Student: The target is a protein-tyrosine-phosphatase from Pseudomonadota.

Target sequence: MFNRILTVCTGNICRSPAAEFLLRQRIEKAGKRIEARSAGIGALVNHPAAEATCAMMHARGVDLSAHRASQLTRERLRWAELVLVMETHHRDAVLAMDPTARGKTFLLGHWTKTEIPDPYRRGEEAHAEALQLIEEALEPWVSKLV

Starting binder: MKFSEELKERLSKAAEKYVKENGELTEEQEKALKRLKESDYSAEAFRDFKSKLDNAPELVIVALKVKREAREQQ

Every structure and every effect on binding discussed here comes from computation, not experiment.

Binder Pro57 rests against target Phe106, His110, Trp111 and Trp141. Does Pro57Gln damage binding?

Tutor: It does; predicted binding suffers greatly. The mutant has no reliable placement on the target, probably because a polar amide suits this aromatic patch poorly.

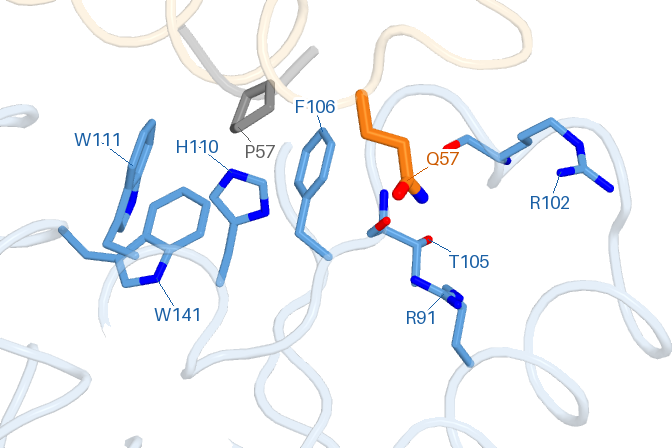
Pro57Gln overlaid on the earlier pose, with the old side chain gray, the new one orange, and target residues including Phe106, His110, Trp111 and Trp141 blue. These views use one predicted model apiece and draw its polar contacts as dashes; the text follows the consensus of the predictions, so the two can differ.

Student: Binder Arg10, in helix 1, makes no lasting target contact. Does Arg10Lys loosen the binder's hold?

Tutor: No, the predicted hold is about the same. Lysine keeps the charge and also stays clear of the target. Elsewhere, binder Asp54 gains a salt bridge to target Arg91.

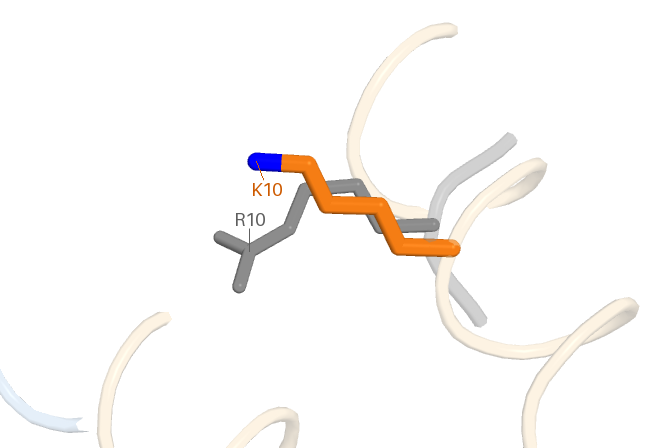
Arg10Lys, with no target residue near enough to show.

Student: Binder Ile61, in helix 4, lies against target Trp141, Lys144 and Leu145. What does Ile61Arg bring?

Tutor: Decline, and a steep one, in predicted binding. No dependable pose emerges, likely because burying a charge among these nonpolar groups is costly.

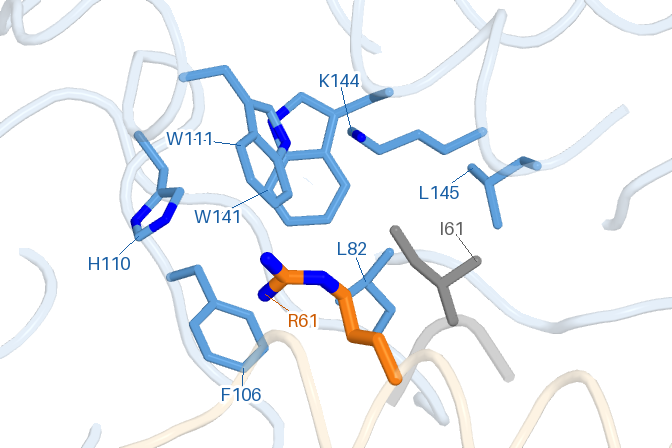
Ile61Arg overlaid on the earlier pose, near target Trp141, Lys144 and Leu145.

Student: Binder Arg71 touches target Met1 and sits near the similarly charged Arg4. Assess whether Arg71Glu harms binding.

Tutor: It doesn't; modelled binding is stable. Glutamate only grazes Met1, so lost packing may offset any relief from repulsion.

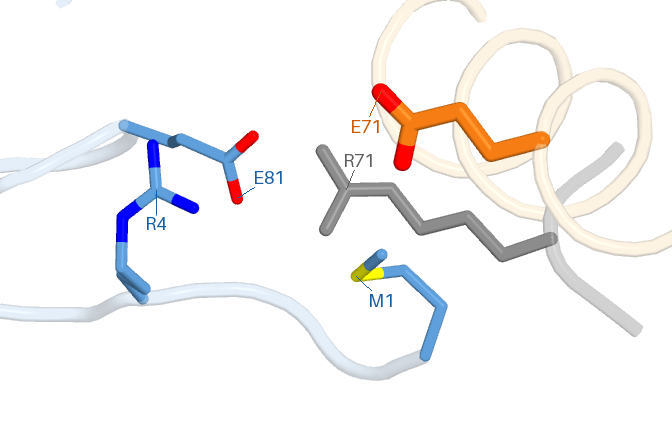
Arg71Glu beside target Met1, Arg4 and Glu81.

Student: Binder Asn55, in a loop, brushes target Phe106 and His110. Does Asn55Leu reduce the hold?

Tutor: Yes, the predicted hold is reduced, and the binder's placement becomes uncertain. Asparagine may support a loop shape that leucine adopts less readily.

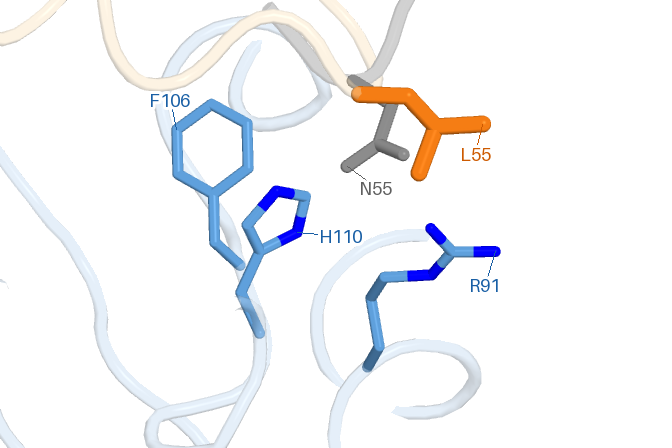
Asn55Leu with target Arg91, Phe106 and His110.

Student: Binder Asn22, in helix 1, has no persistent target contact. Sum up the effect of Asn22Gln.

Tutor: Improvement, predicted to be large, and this mutant becomes the baseline. Glutamine stays off the target too, while binder Asp54 trades packing against target Arg102 for a salt bridge to Arg91. That bridge also appears with Arg10Lys, without benefit, so the contacts don't explain the gain.

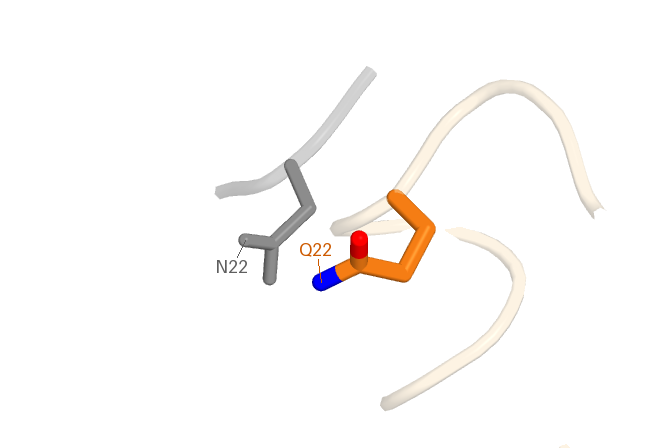
Asn22Gln, with no target residue within drawing range.

Student: Binder Lys65 hydrogen-bonds to the target backbone at Lys144 and Val146 and leans on Leu145. Does Lys65Tyr damage binding?

Tutor: It does; computed binding suffers badly. Tyrosine keeps the hydrogen bonds but loses the Leu145 packing. A flexible, positive side chain may fit this end of the target chain better than a ring.

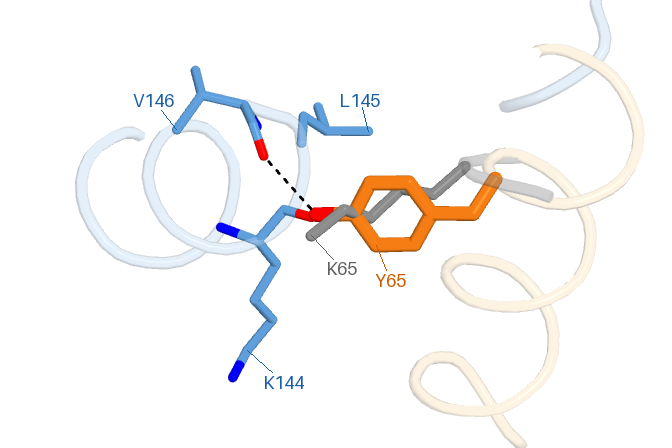
Lys65Tyr beside target Lys144, Leu145 and Val146.

Student: Binder Lys50, in helix 3, just reaches target Gly103. Does Lys50Ser weaken the hold?

Tutor: Yes, the predicted hold is much weaker. Serine skims target Gly103 and Lys104, while binder Asp54 loses its bridge to target Arg91 and binder Asn55 its hydrogen bond to target His110. Lysine may help position the neighboring loop.

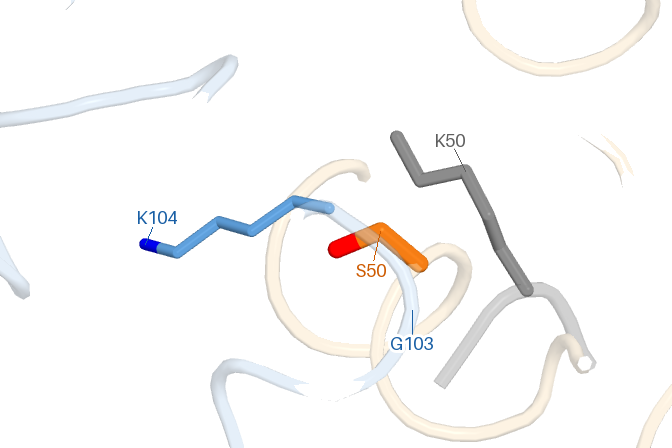
Lys50Ser with target Gly103 and Lys104.

Student: Back at binder Pro57, among target Phe106, His110, Trp111 and Trp141, what is the consequence of Pro57Val?

Tutor: None to speak of, in the prediction. Valine keeps all those contacts. Given the glutamine result, the site seems to need a compact nonpolar side chain, though not necessarily proline.

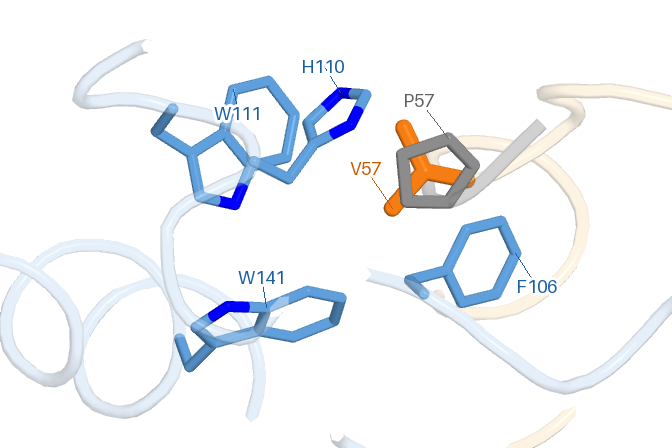
Pro57Val among target Phe106, His110, Trp111 and Trp141.

Student: Binder Lys52, in helix 3, has no regular partner on the target. Assess whether Lys52His hurts binding.

Tutor: It doesn't; predicted binding holds steady. Histidine finds no partner either, consistent with a position outside the interface.

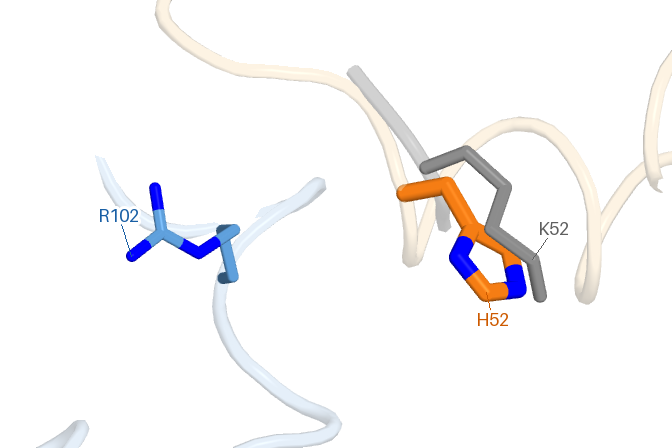
Lys52His with target Arg102.

Student: Does Lys52Asn, at that same unengaged position, reduce the hold?

Tutor: Yes, the modelled hold is reduced. Asparagine also makes no lasting contact, so the interface offers no explanation. It may support the helix less well than lysine or histidine.

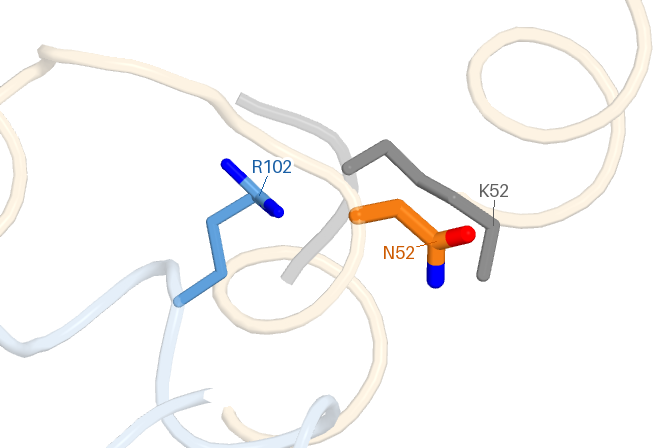
Lys52Asn with target Arg102.

Student: Binder Ser51, also in helix 3, lightly touches target Gly103. Give a short verdict on Ser51Val.

Tutor: Decline, predicted to be severe. Valine brushes target Thr100 instead. That small change says little, though branching close to the backbone might strain the helix.

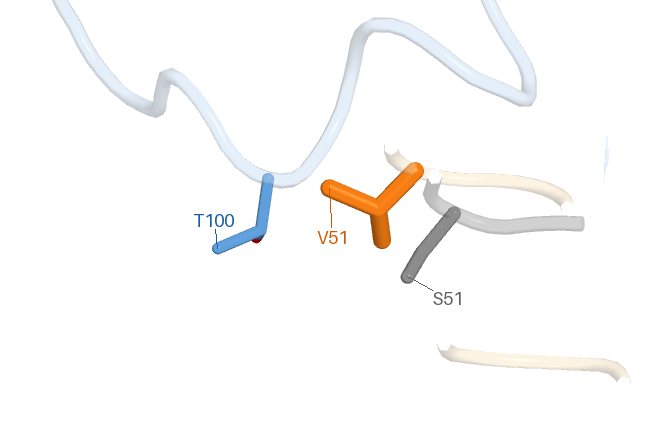
Ser51Val near target Thr100.

Student: Binder Arg68 hydrogen-bonds to the backbone of target Leu145, close to the target's positive Lys32. Does Arg68Asn impair binding?

Tutor: It does; predicted binding suffers heavily. Asparagine bonds to target Asn3 instead of Leu145, and binder Leu64 loses its backbone hydrogen bond to Asn3. Arginine's reach seems to outweigh the nearby repulsion.

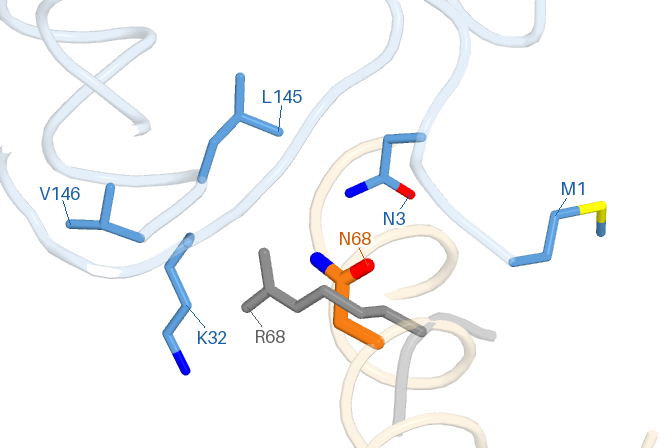
Arg68Asn with target Asn3, Lys32 and Leu145.

Student: Returning to binder Ser51 and its faint contact with target Gly103, does Ser51Pro loosen the hold?

Tutor: Yes, the expected hold is far looser. Proline still grazes Gly103, but binder Asp54 loses its bridge to target Arg91 and binder Leu64 its packing against target Asn3. Proline and valine may both distort helix 3 here.

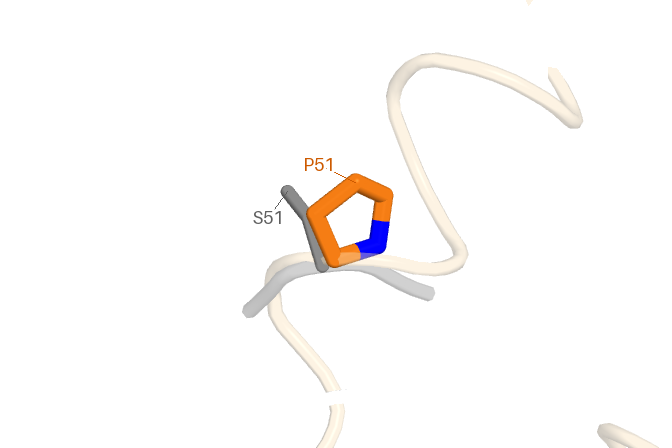
Ser51Pro, with no target residue close enough to appear.

Student: Binder Leu64 nestles against target Asn3, Glu81 and Leu82, with its backbone bonded to Asn3. What follows from Leu64Tyr?

Tutor: Decline, by prediction. The binder shifts, and tyrosine meets target Met1, Phe2 and Glu81, hydrogen-bonding to Glu81. Binder Ile61 and Lys65 both stop packing against target Leu145. The ring is probably too large for leucine's niche.

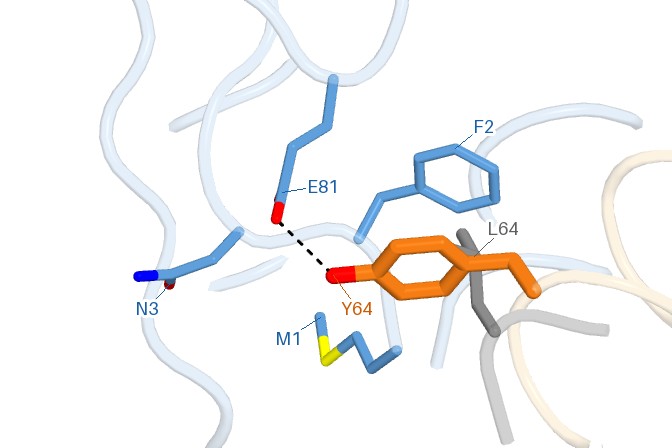
Leu64Tyr, with the old binder overlaid on the new pose, near target Met1, Phe2, Asn3 and Glu81.

Student: Binder Val60 sits against target Phe106. Assess whether Val60Asn damages binding.

Tutor: It doesn't; computed binding is essentially stable. Asparagine keeps the Phe106 contact and adds target Lys104, though binder Ile61 loses its packing against target Leu145. This position may be exposed enough to accept a polar group.

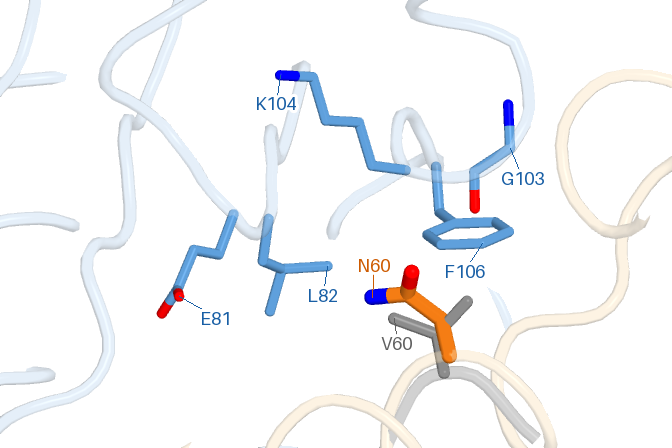
Val60Asn beside target Lys104 and Phe106.

Student: In the baseline, binder Arg71 forms a salt bridge with target Glu81, besides touching Met1 near Arg4. Does Arg71Trp reduce the hold?

Tutor: Yes, the predicted hold is reduced. Tryptophan retains Met1 but gives up the bridge. Since glutamate is tolerated in the starting binder, the trouble may be aromatic bulk as much as lost charge.

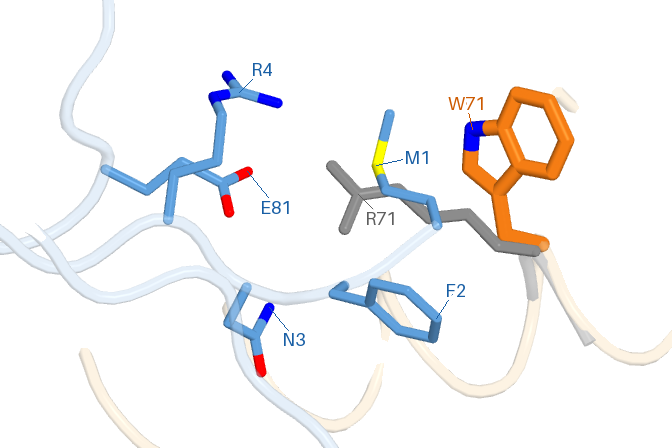
Arg71Trp with target Met1, Arg4 and Glu81.

Student: Binder Asn55 hydrogen-bonds to target His110 in the baseline. Briefly, what does the replacement Asn55Ile bring?

Tutor: Decline, predicted to be large, with no trustworthy pose. Together with the leucine result, this suggests that the loop tolerates bulky hydrophobic side chains poorly here.

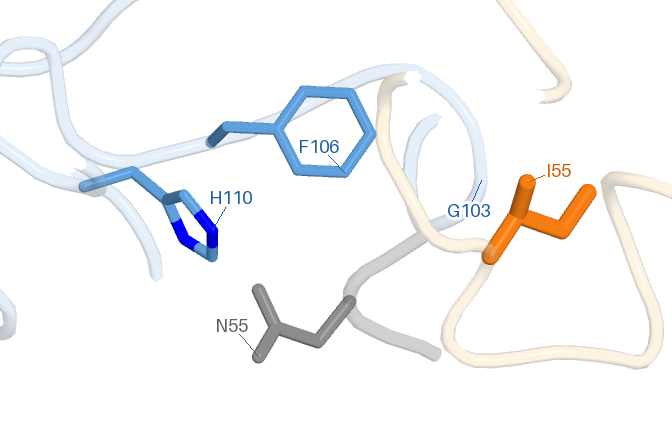
Asn55Ile overlaid on the earlier pose, near target Gly103, Phe106 and His110.

Student: Binder Lys67, in helix 4, forms a salt bridge with target Glu81. Does Lys67Leu damage binding?

Tutor: It doesn't; predicted binding improves, and this mutant becomes the baseline. Leucine only skims Glu81, but binder Lys50 now bonds to that residue's backbone. Binder Ile61 gains packing against target Trp111, and binder Asp54 against target Arg102. The bridge to target Arg91, the bond to target His110 and binder Leu64's packing against target Asn3 disappear. The benefit may come from a subtle reseating of the binder.

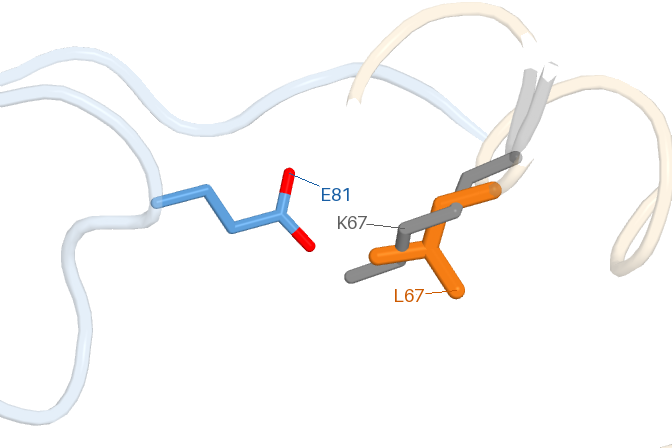
Lys67Leu beside target Glu81.

Student: Which design is best overall?

Tutor: The one carrying Asn22Gln and Lys67Leu, predicted to bind far better than the starting binder, with a confidently modelled interface.

Its sequence: MKFSEELKERLSKAAEKYVKEQGELTEEQEKALKRLKESDYSAEAFRDFKSKLDNAPELVIVALKVLREAREQQ

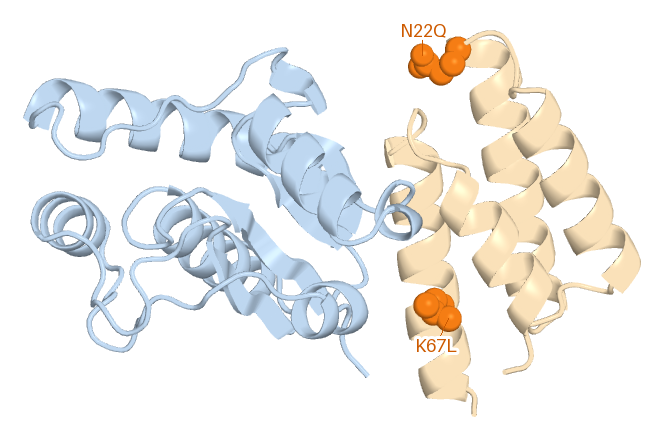
The whole final complex, with the target pale blue, the binder pale orange, and binder Gln22 and Leu67 as orange spheres.

Student: What does this target want from a binder?

Tutor: The predictions favor a nonpolar face on helix 4. Binder position 57 suits a compact residue, proline or valine, against target Phe106, His110 and Trp111. Binder Ile61 covers target Trp111, Trp141, Lys144 and Leu145, while binder Leu64 fits beside target Glu81 and Leu82. Long, positive side chains at binder positions 65 and 68 reach the backbone at the target's C-terminus.

Around that core, they favor keeping the binder's Lys50, Ser51 and Asn55, with leucine over a salt-bridging lysine at 67 and, for unexplained reasons, glutamine at 22. Binder position 60 tolerates asparagine, and 71 glutamate.

They disfavor glutamine at 57, arginine at 61, a shortened side chain at 50 or 68, large rings at 64, 65 or 71, hydrophobic replacements at 55, and residues likely to unsettle helix 3 at 51 or 52.